# Editing a minibinder against a Kitasatospora NTF2 family protein

The surface this binder covers is made of a short strand, parts of two helices and several loops. It belongs to a nuclear transport factor 2 (NTF2) family protein from Kitasatospora.

Target sequence: MTDTKVFARLIDAVNRKDVDGAAGCYSRDVHYAEPGINCELHGRDQVHELYKSWMTDADLTARLDDTFSAGDRGAFVFTMTGTVVNEVAGMWNADAVGRTFSVAIAVIARLDADGLMSEAVYYWDVMTMLSQLGQIQGRPESGGEAA

Starting binder, 71 residues: SIDELVDAFEEDADGFIKAMGAALGEEDLDDAFEFIEEIKEKALKRDPDSSLIDYDFSRLSNAVIIHYANR

Predicted structure:
Amino acid sequence: MTDTKVFARLIDAVNRKDVDGAAGCYSRDVHYAEPGINCELHGRDQVHELYKSWMTDADLTARLDDTFSAGDRGAFVFTMTGTVVNEVAGMWNADAVGRTFSVAIAVIARLDADGLMSEAVYYWDVMTMLSQLGQIQGRPESGGEAA
Amino acid sequence: SIDELVDAFEEDADGFIKAMGAALGEEDLDDAFEFIEEIKEKALKRDPDSSLIDYDFSRLSNAVIIHYANR
């Protein structure tokens, strides 16, 4: 049975704003992908820079919702909540500063012999985040009543 | 030219993303995304080990969508 402690460790690092701790959950030669934004990163150093960028531009918190594993494969689902800190070209404008987004993220991973993620594929809906931050039209005004 | 656009991206990624997002957001979306891929491919060819080119160009695609959706 695959040990899924690395997923909880990653979520804890995000909540502690620990970029090194978050990147340390990945193997040195990790293949990291976010297909929804056509992004592929190779190696822990690139993953480190991605986490650094996100944690600089938003105050992130994460809640681990589910985990499971089979062999050397694992998966986790979590909720990422972020409060915008500053304008970022192609993400949000200055009007979004102080606004909050919340998105569900699913990750499919392969774990190496040390229990680190050697492959990780992230699935989430960017349009949901943009709508919540008022960057595109159609965001529900009654967020607490949505559904 | 594509070379001049990659030069602009390398000089100031955020400025490039804002300007190109606004310009391409006025175009047909299929044409805009095809053009974005051309620029990205050239940027990757110049610097295949760059750590965040993929992410920066995902932000450009988002900027196009944001502009298009708000027009």

All structures and binding effects here are computed, not measured. Each mutant carries one binder edit and is compared with the incumbent, the best design so far.

## 1. Y55->I

Problem: Would Y55->I, in binder helix 4, help or hurt the interaction?

Solution: Hurt, and badly, by prediction. The tyrosine packs against target C39, L50 and W54 and hydrogen bonds to W54. Isoleucine is shorter and has no hydroxyl, and the mutant finds no reliable placement.

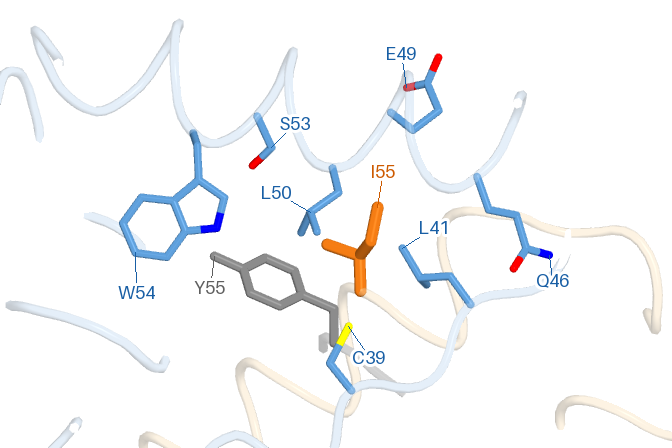
Y55->I near target C39, L50 and W54, with the old side chain gray, the new one orange and target residues blue. Here and below, any dashes link polar atoms that lie close in one sampled model; only those that persist from model to model count as bonds in the text.

## 2. N62->V

Problem: How would you characterise the effect of N62->V, also in helix 4?

Solution: Favourable: predicted binding improves greatly. Asparagine hydrogen bonds to the backbone of target G90, whereas valine packs against target I37, M91 and L130, a greasy patch that probably prefers a nonpolar partner. Binder A63 now makes a backbone hydrogen bond with G90, and binder S61 engages target N38. This mutant becomes the incumbent.

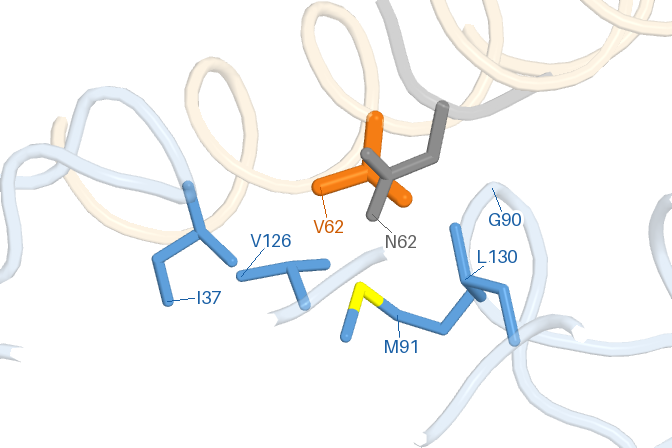
N62->V among target I37, G90, M91 and L130.

## 3. S51->P

Problem: Is the loop edit S51->P a gain, a loss or neutral?

Solution: A large predicted loss. Serine rests on target Q46 and E49, proline on E49 alone. Binder S58 also loses its hydrogen bond to target I37, and binder S61 its packing on target N38. A stiffer loop may shift the helix that follows.

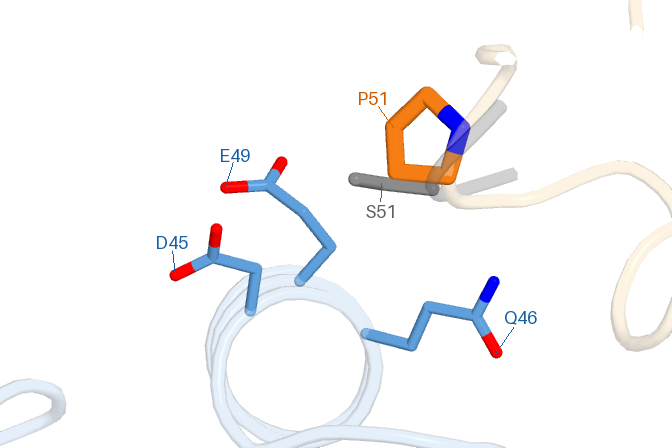
S51->P beside target D45, Q46 and E49.

## 4. S50->T

Problem: Would the binder bind better or worse after S50->T, in the same loop?

Solution: Worse, the prediction says. Serine only grazes target Q46, and threonine makes no lasting contact. Neighbouring binder S51 lets go of target Q46 and E49, so the branched side chain may act by reshaping the loop.

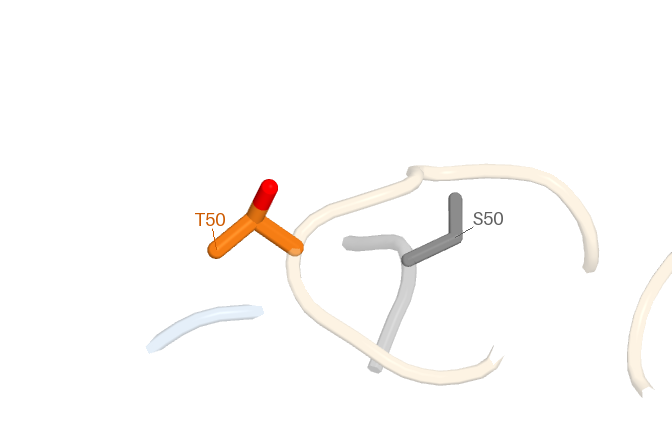
S50->T, with no target residue close enough to draw.

## 5. Y55->I

Problem: Is the binder, now carrying V62, improved by Y55->I?

Solution: It appears not; predicted binding worsens. Isoleucine packs on target E49 and L50 but cannot keep tyrosine's hydrogen bond to target W54. A new hydrogen bond from binder D54 to target Q46 apparently fails to compensate.

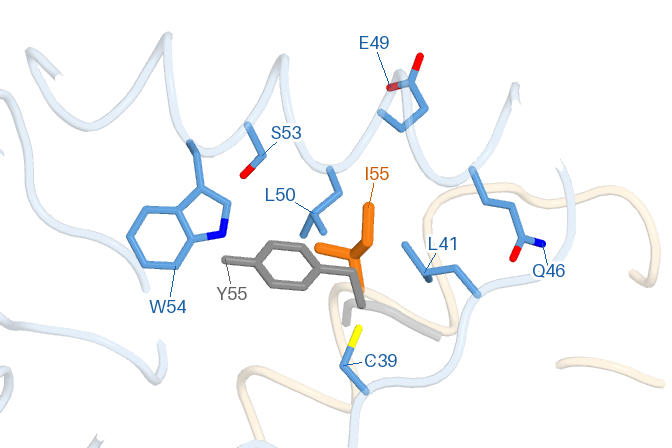
Y55->I near target E49, L50 and W54.

## 6. S61->Y

Problem: Does S61->Y, in helix 4, do anything to binding at all?

Solution: Not really; it is predicted to be neutral. Serine's hydrogen bond to target N38 gives way to ring packing on target I37 and N38, and binder Y55 gains packing on target W54. The trade seems even, and the incumbent stays.

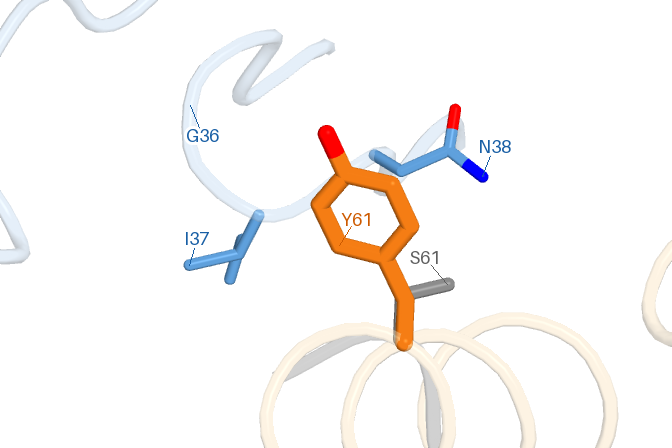
S61->Y beside target G36, I37 and N38.

## 7. I66->A

Problem: Would I66->A, further along helix 4, help or hurt?

Solution: It is expected to hurt greatly. Isoleucine packs against target M91, L130, Q135 and I136, while alanine just brushes L130 and I136, probably leaving a hydrophobic space unfilled. Binder Y55 also gains contact with target S53 but loses its bond to target W54.

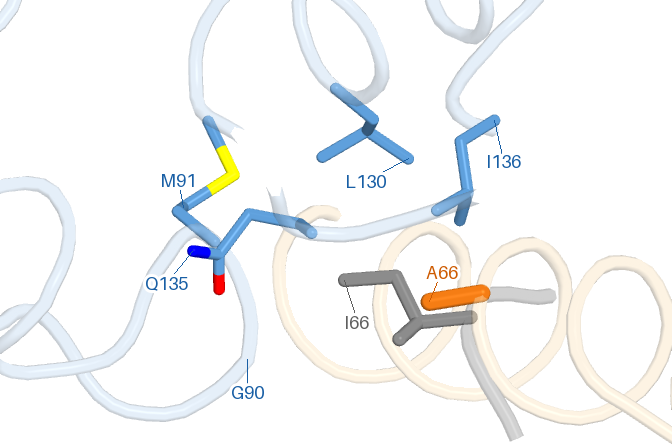
I66->A among target M91, L130, Q135 and I136.

## 8. R59->H

Problem: What is the effect of R59->H, in helix 4?

Solution: Unfavourable: modelled binding suffers severely. Arginine hydrogen bonds to the backbone of target A89 and lies against target M91. Histidine may be too short to do both, though the mutant has no dependable pose to confirm this.

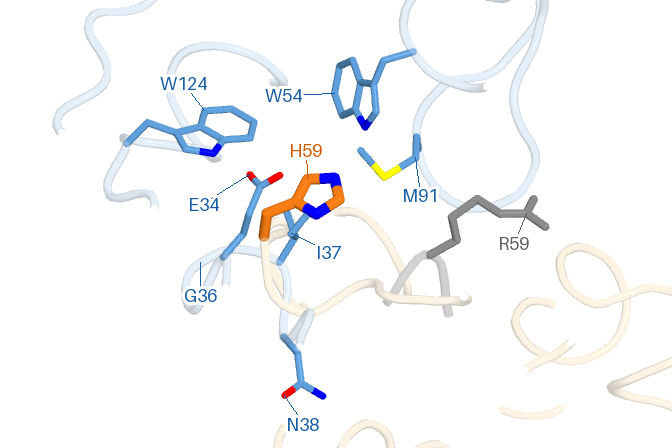
R59->H laid onto the earlier design's pose, near target I37, W54 and M91.

## 9. I66->Y

Problem: Would you label I66->Y a gain, a loss or neutral?

Solution: A heavy computed loss. Tyrosine hydrogen bonds to target N93 and still touches target Q135, but gives up target M91, L130 and I136. Binder D54 gains a bond to target Q46, to no avail. Taken with alanine, this suggests the site wants a medium-sized aliphatic group.

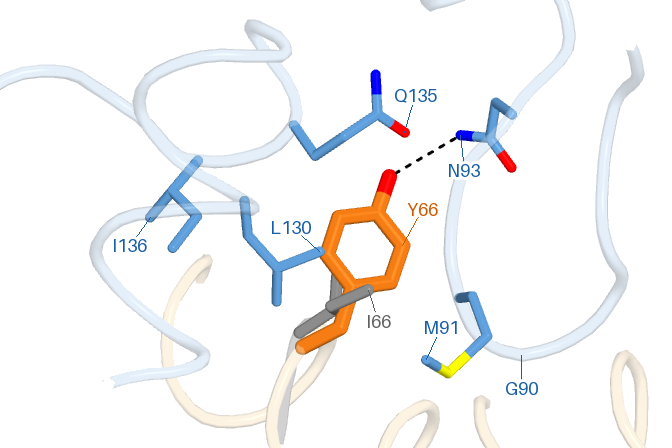
I66->Y near target M91, N93, L130, Q135 and I136.

## 10. S50->P

Problem: Is binding better or worse after the loop edit S50->P?

Solution: Much worse, by prediction. Both residues merely skim target Q46, so local contacts explain little. Elsewhere, binder I17, S51 and Y55 lose interactions with target A89, E49 and W54, respectively. As with threonine, altered loop geometry is a plausible cause.

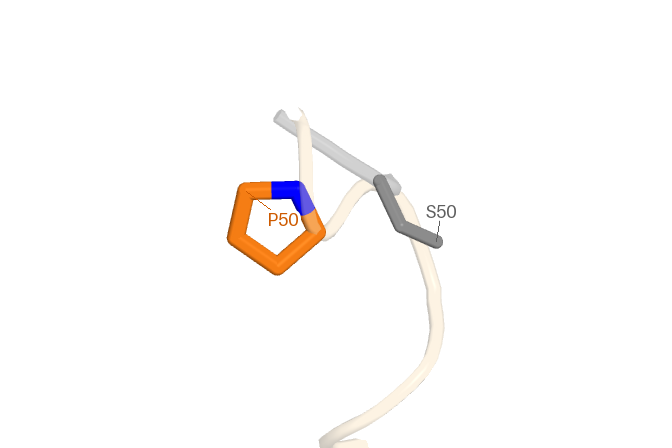
S50->P, with no target residue near enough to show.

## 11. R59->M

Problem: Is this binder improved by R59->M?

Solution: It appears not; predicted binding falls sharply. Methionine preserves the packing on target M91 but cannot donate arginine's hydrogen bond to the target A89 backbone. Binder V62 gains target G90, while binder S51 loses target E49 and binder Y55 its bond to target W54. Packing alone seems insufficient here.

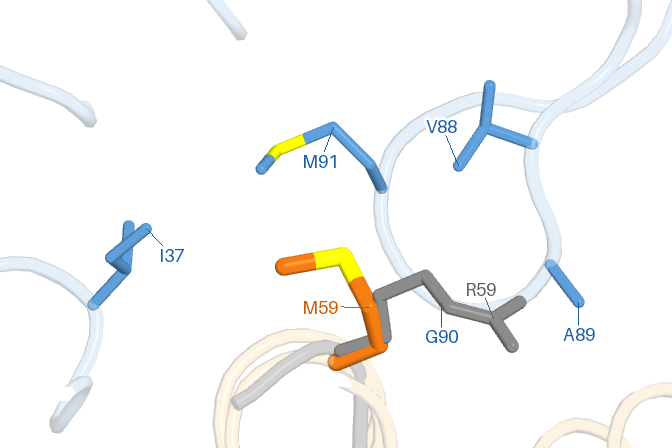
R59->M beside target A89, G90 and M91.

## 12. D54->N

Problem: Does D54->N, early in helix 4, change binding at all?

Solution: Yes, it strengthens predicted binding. Aspartate sits loosely against target E40, L41, H42 and Q46. Asparagine hydrogen bonds to Q46, although binder S51 loses target E49. Aspartate makes such a bond in two weaker mutants, so removing a negative charge near E40 may also matter. This becomes the incumbent, carrying V62 and N54.

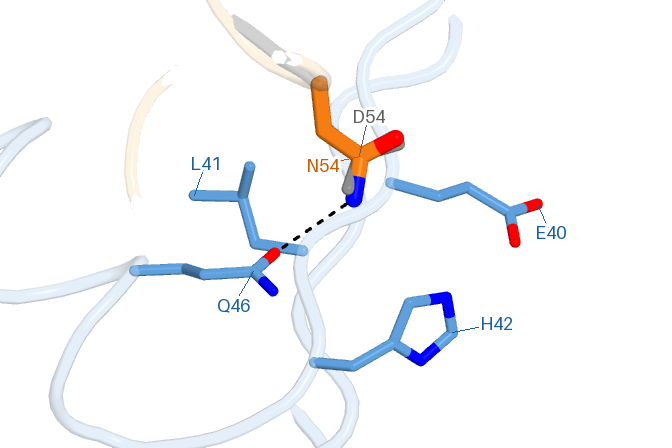
D54->N beside target E40, L41, H42 and Q46.

## 13. Y55->I

Problem: With N54 next door, would Y55->I help or hurt?

Solution: Hurt, severely, according to the prediction. Tyrosine still packs on target L50 and hydrogen bonds to target W54, and without it no convincing complex emerges. Its reach and hydroxyl appear valuable in every background tried.

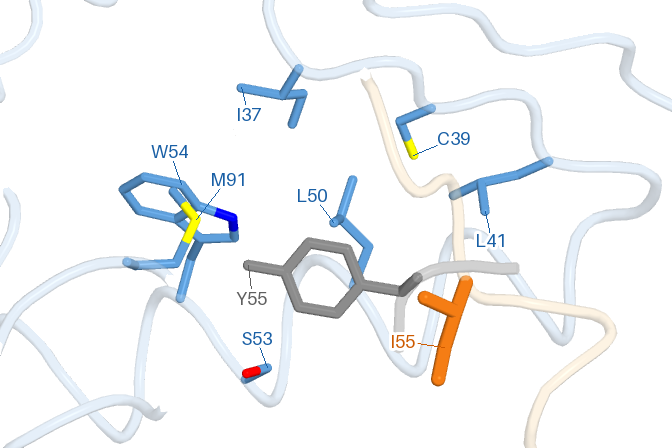
Y55->I laid onto the earlier design's pose, near target L50, S53 and W54.

## 14. A69->V

Problem: How does A69->V, near the end of helix 4, affect binding?

Solution: Unfavourably: predicted binding suffers greatly. Alanine packs against target I136, and the valine mutant has no trustworthy placement. Crowding or valine's poorer helix propensity could be responsible, but the contacts cannot tell us.

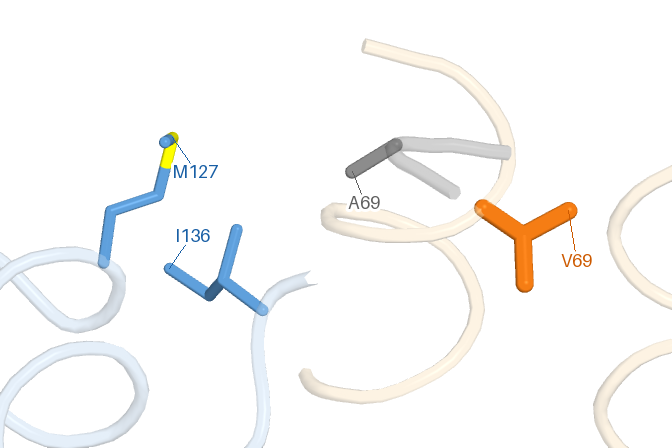
A69->V beside target M127 and I136.

## 15. D14->G

Problem: Is D14->G, in binder helix 2, a gain, a loss or neutral?

Solution: A predicted loss. Aspartate packs against target A89, which glycine hardly reaches. Glycine's flexibility may also loosen the helix.

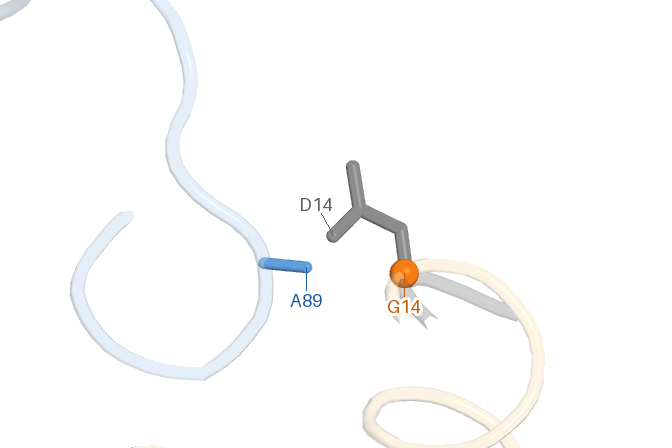
D14->G beside target A89.

## 16. S58->A

Problem: Would the binder bind better or worse after S58->A, in helix 4?

Solution: Neither; predicted binding is similar. Alanine drops serine's hydrogen bond to the target I37 backbone but keeps its packing on target C39, so that bond seems dispensable. The incumbent stays.

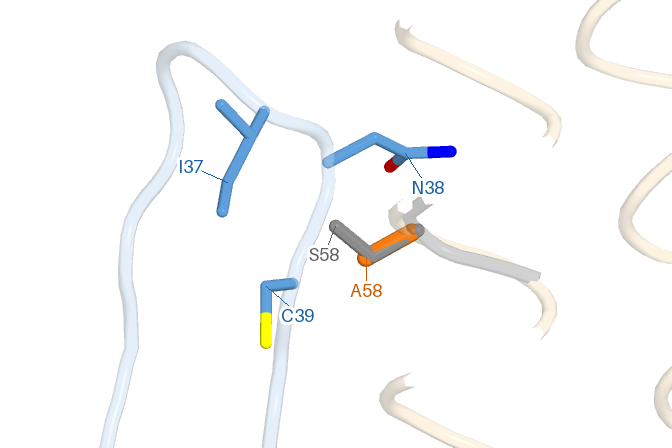
S58->A beside target I37, N38 and C39.

## 17. R59->E

Problem: Is this binder improved by R59->E?

Solution: It appears not; computed binding worsens drastically, with no credible pose. Arginine bonds to the target A89 backbone and packs on target M91. Glutamate reverses the charge and, like histidine and methionine, presumably cannot replace that long hydrogen bond donor.

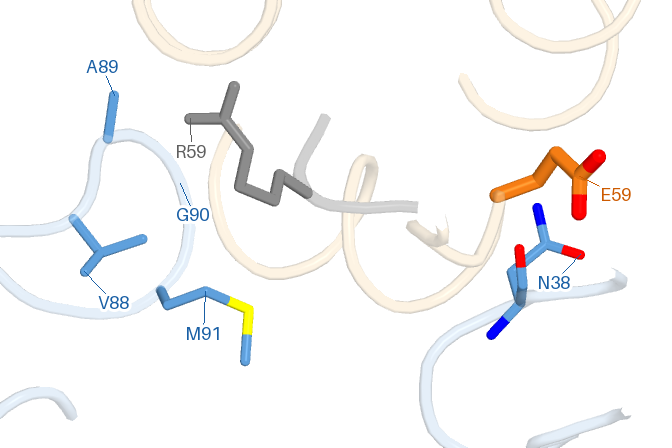
R59->E laid onto the earlier design's pose, near target A89, G90 and M91.

## What this target wants

The best design carries N62->V + D54->N. It is predicted to bind far better than the start, with a confidently modelled interface.

Final sequence: SIDELVDAFEEDADGFIKAMGAALGEEDLDDAFEFIEEIKEKALKRDPDSSLINYDFSRLSVAVIIHYANR

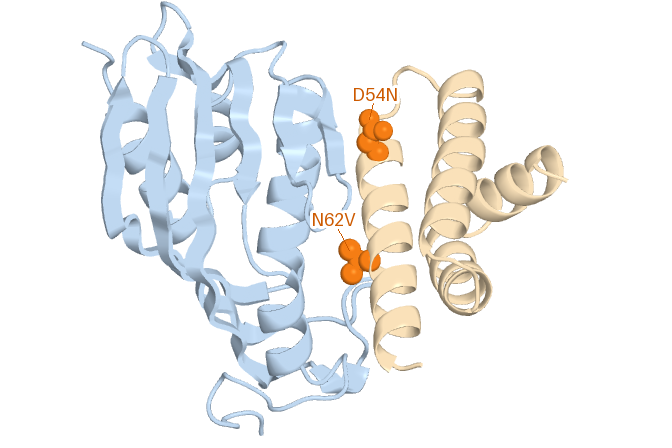
The final complex, with the target pale blue, the binder pale orange and side chains that differ from the start as orange spheres.

The predictions favor an interface carried by binder helix 4. They prefer medium-sized aliphatic side chains on the target's hydrophobic patch: binder V62 against target I37 and M91, and binder I66 against target L130 and I136, with a small alanine at binder position 69.

Around that patch, they favor binder R59 reaching the target A89 backbone, binder Y55 meeting target L50 and W54, and neutral binder N54 bonding to target Q46. Binder helix 2 adds support, with D14 and I17 on target A89 and K18 in a salt bridge with target E87.

Binder position 58 tolerates alanine, and 61 tolerates tyrosine. The predictions argue against proline at binder positions 50 and 51, threonine at 50, glycine at 14, alanine or tyrosine at 66, valine at 69, and every replacement tried for Y55 and R59.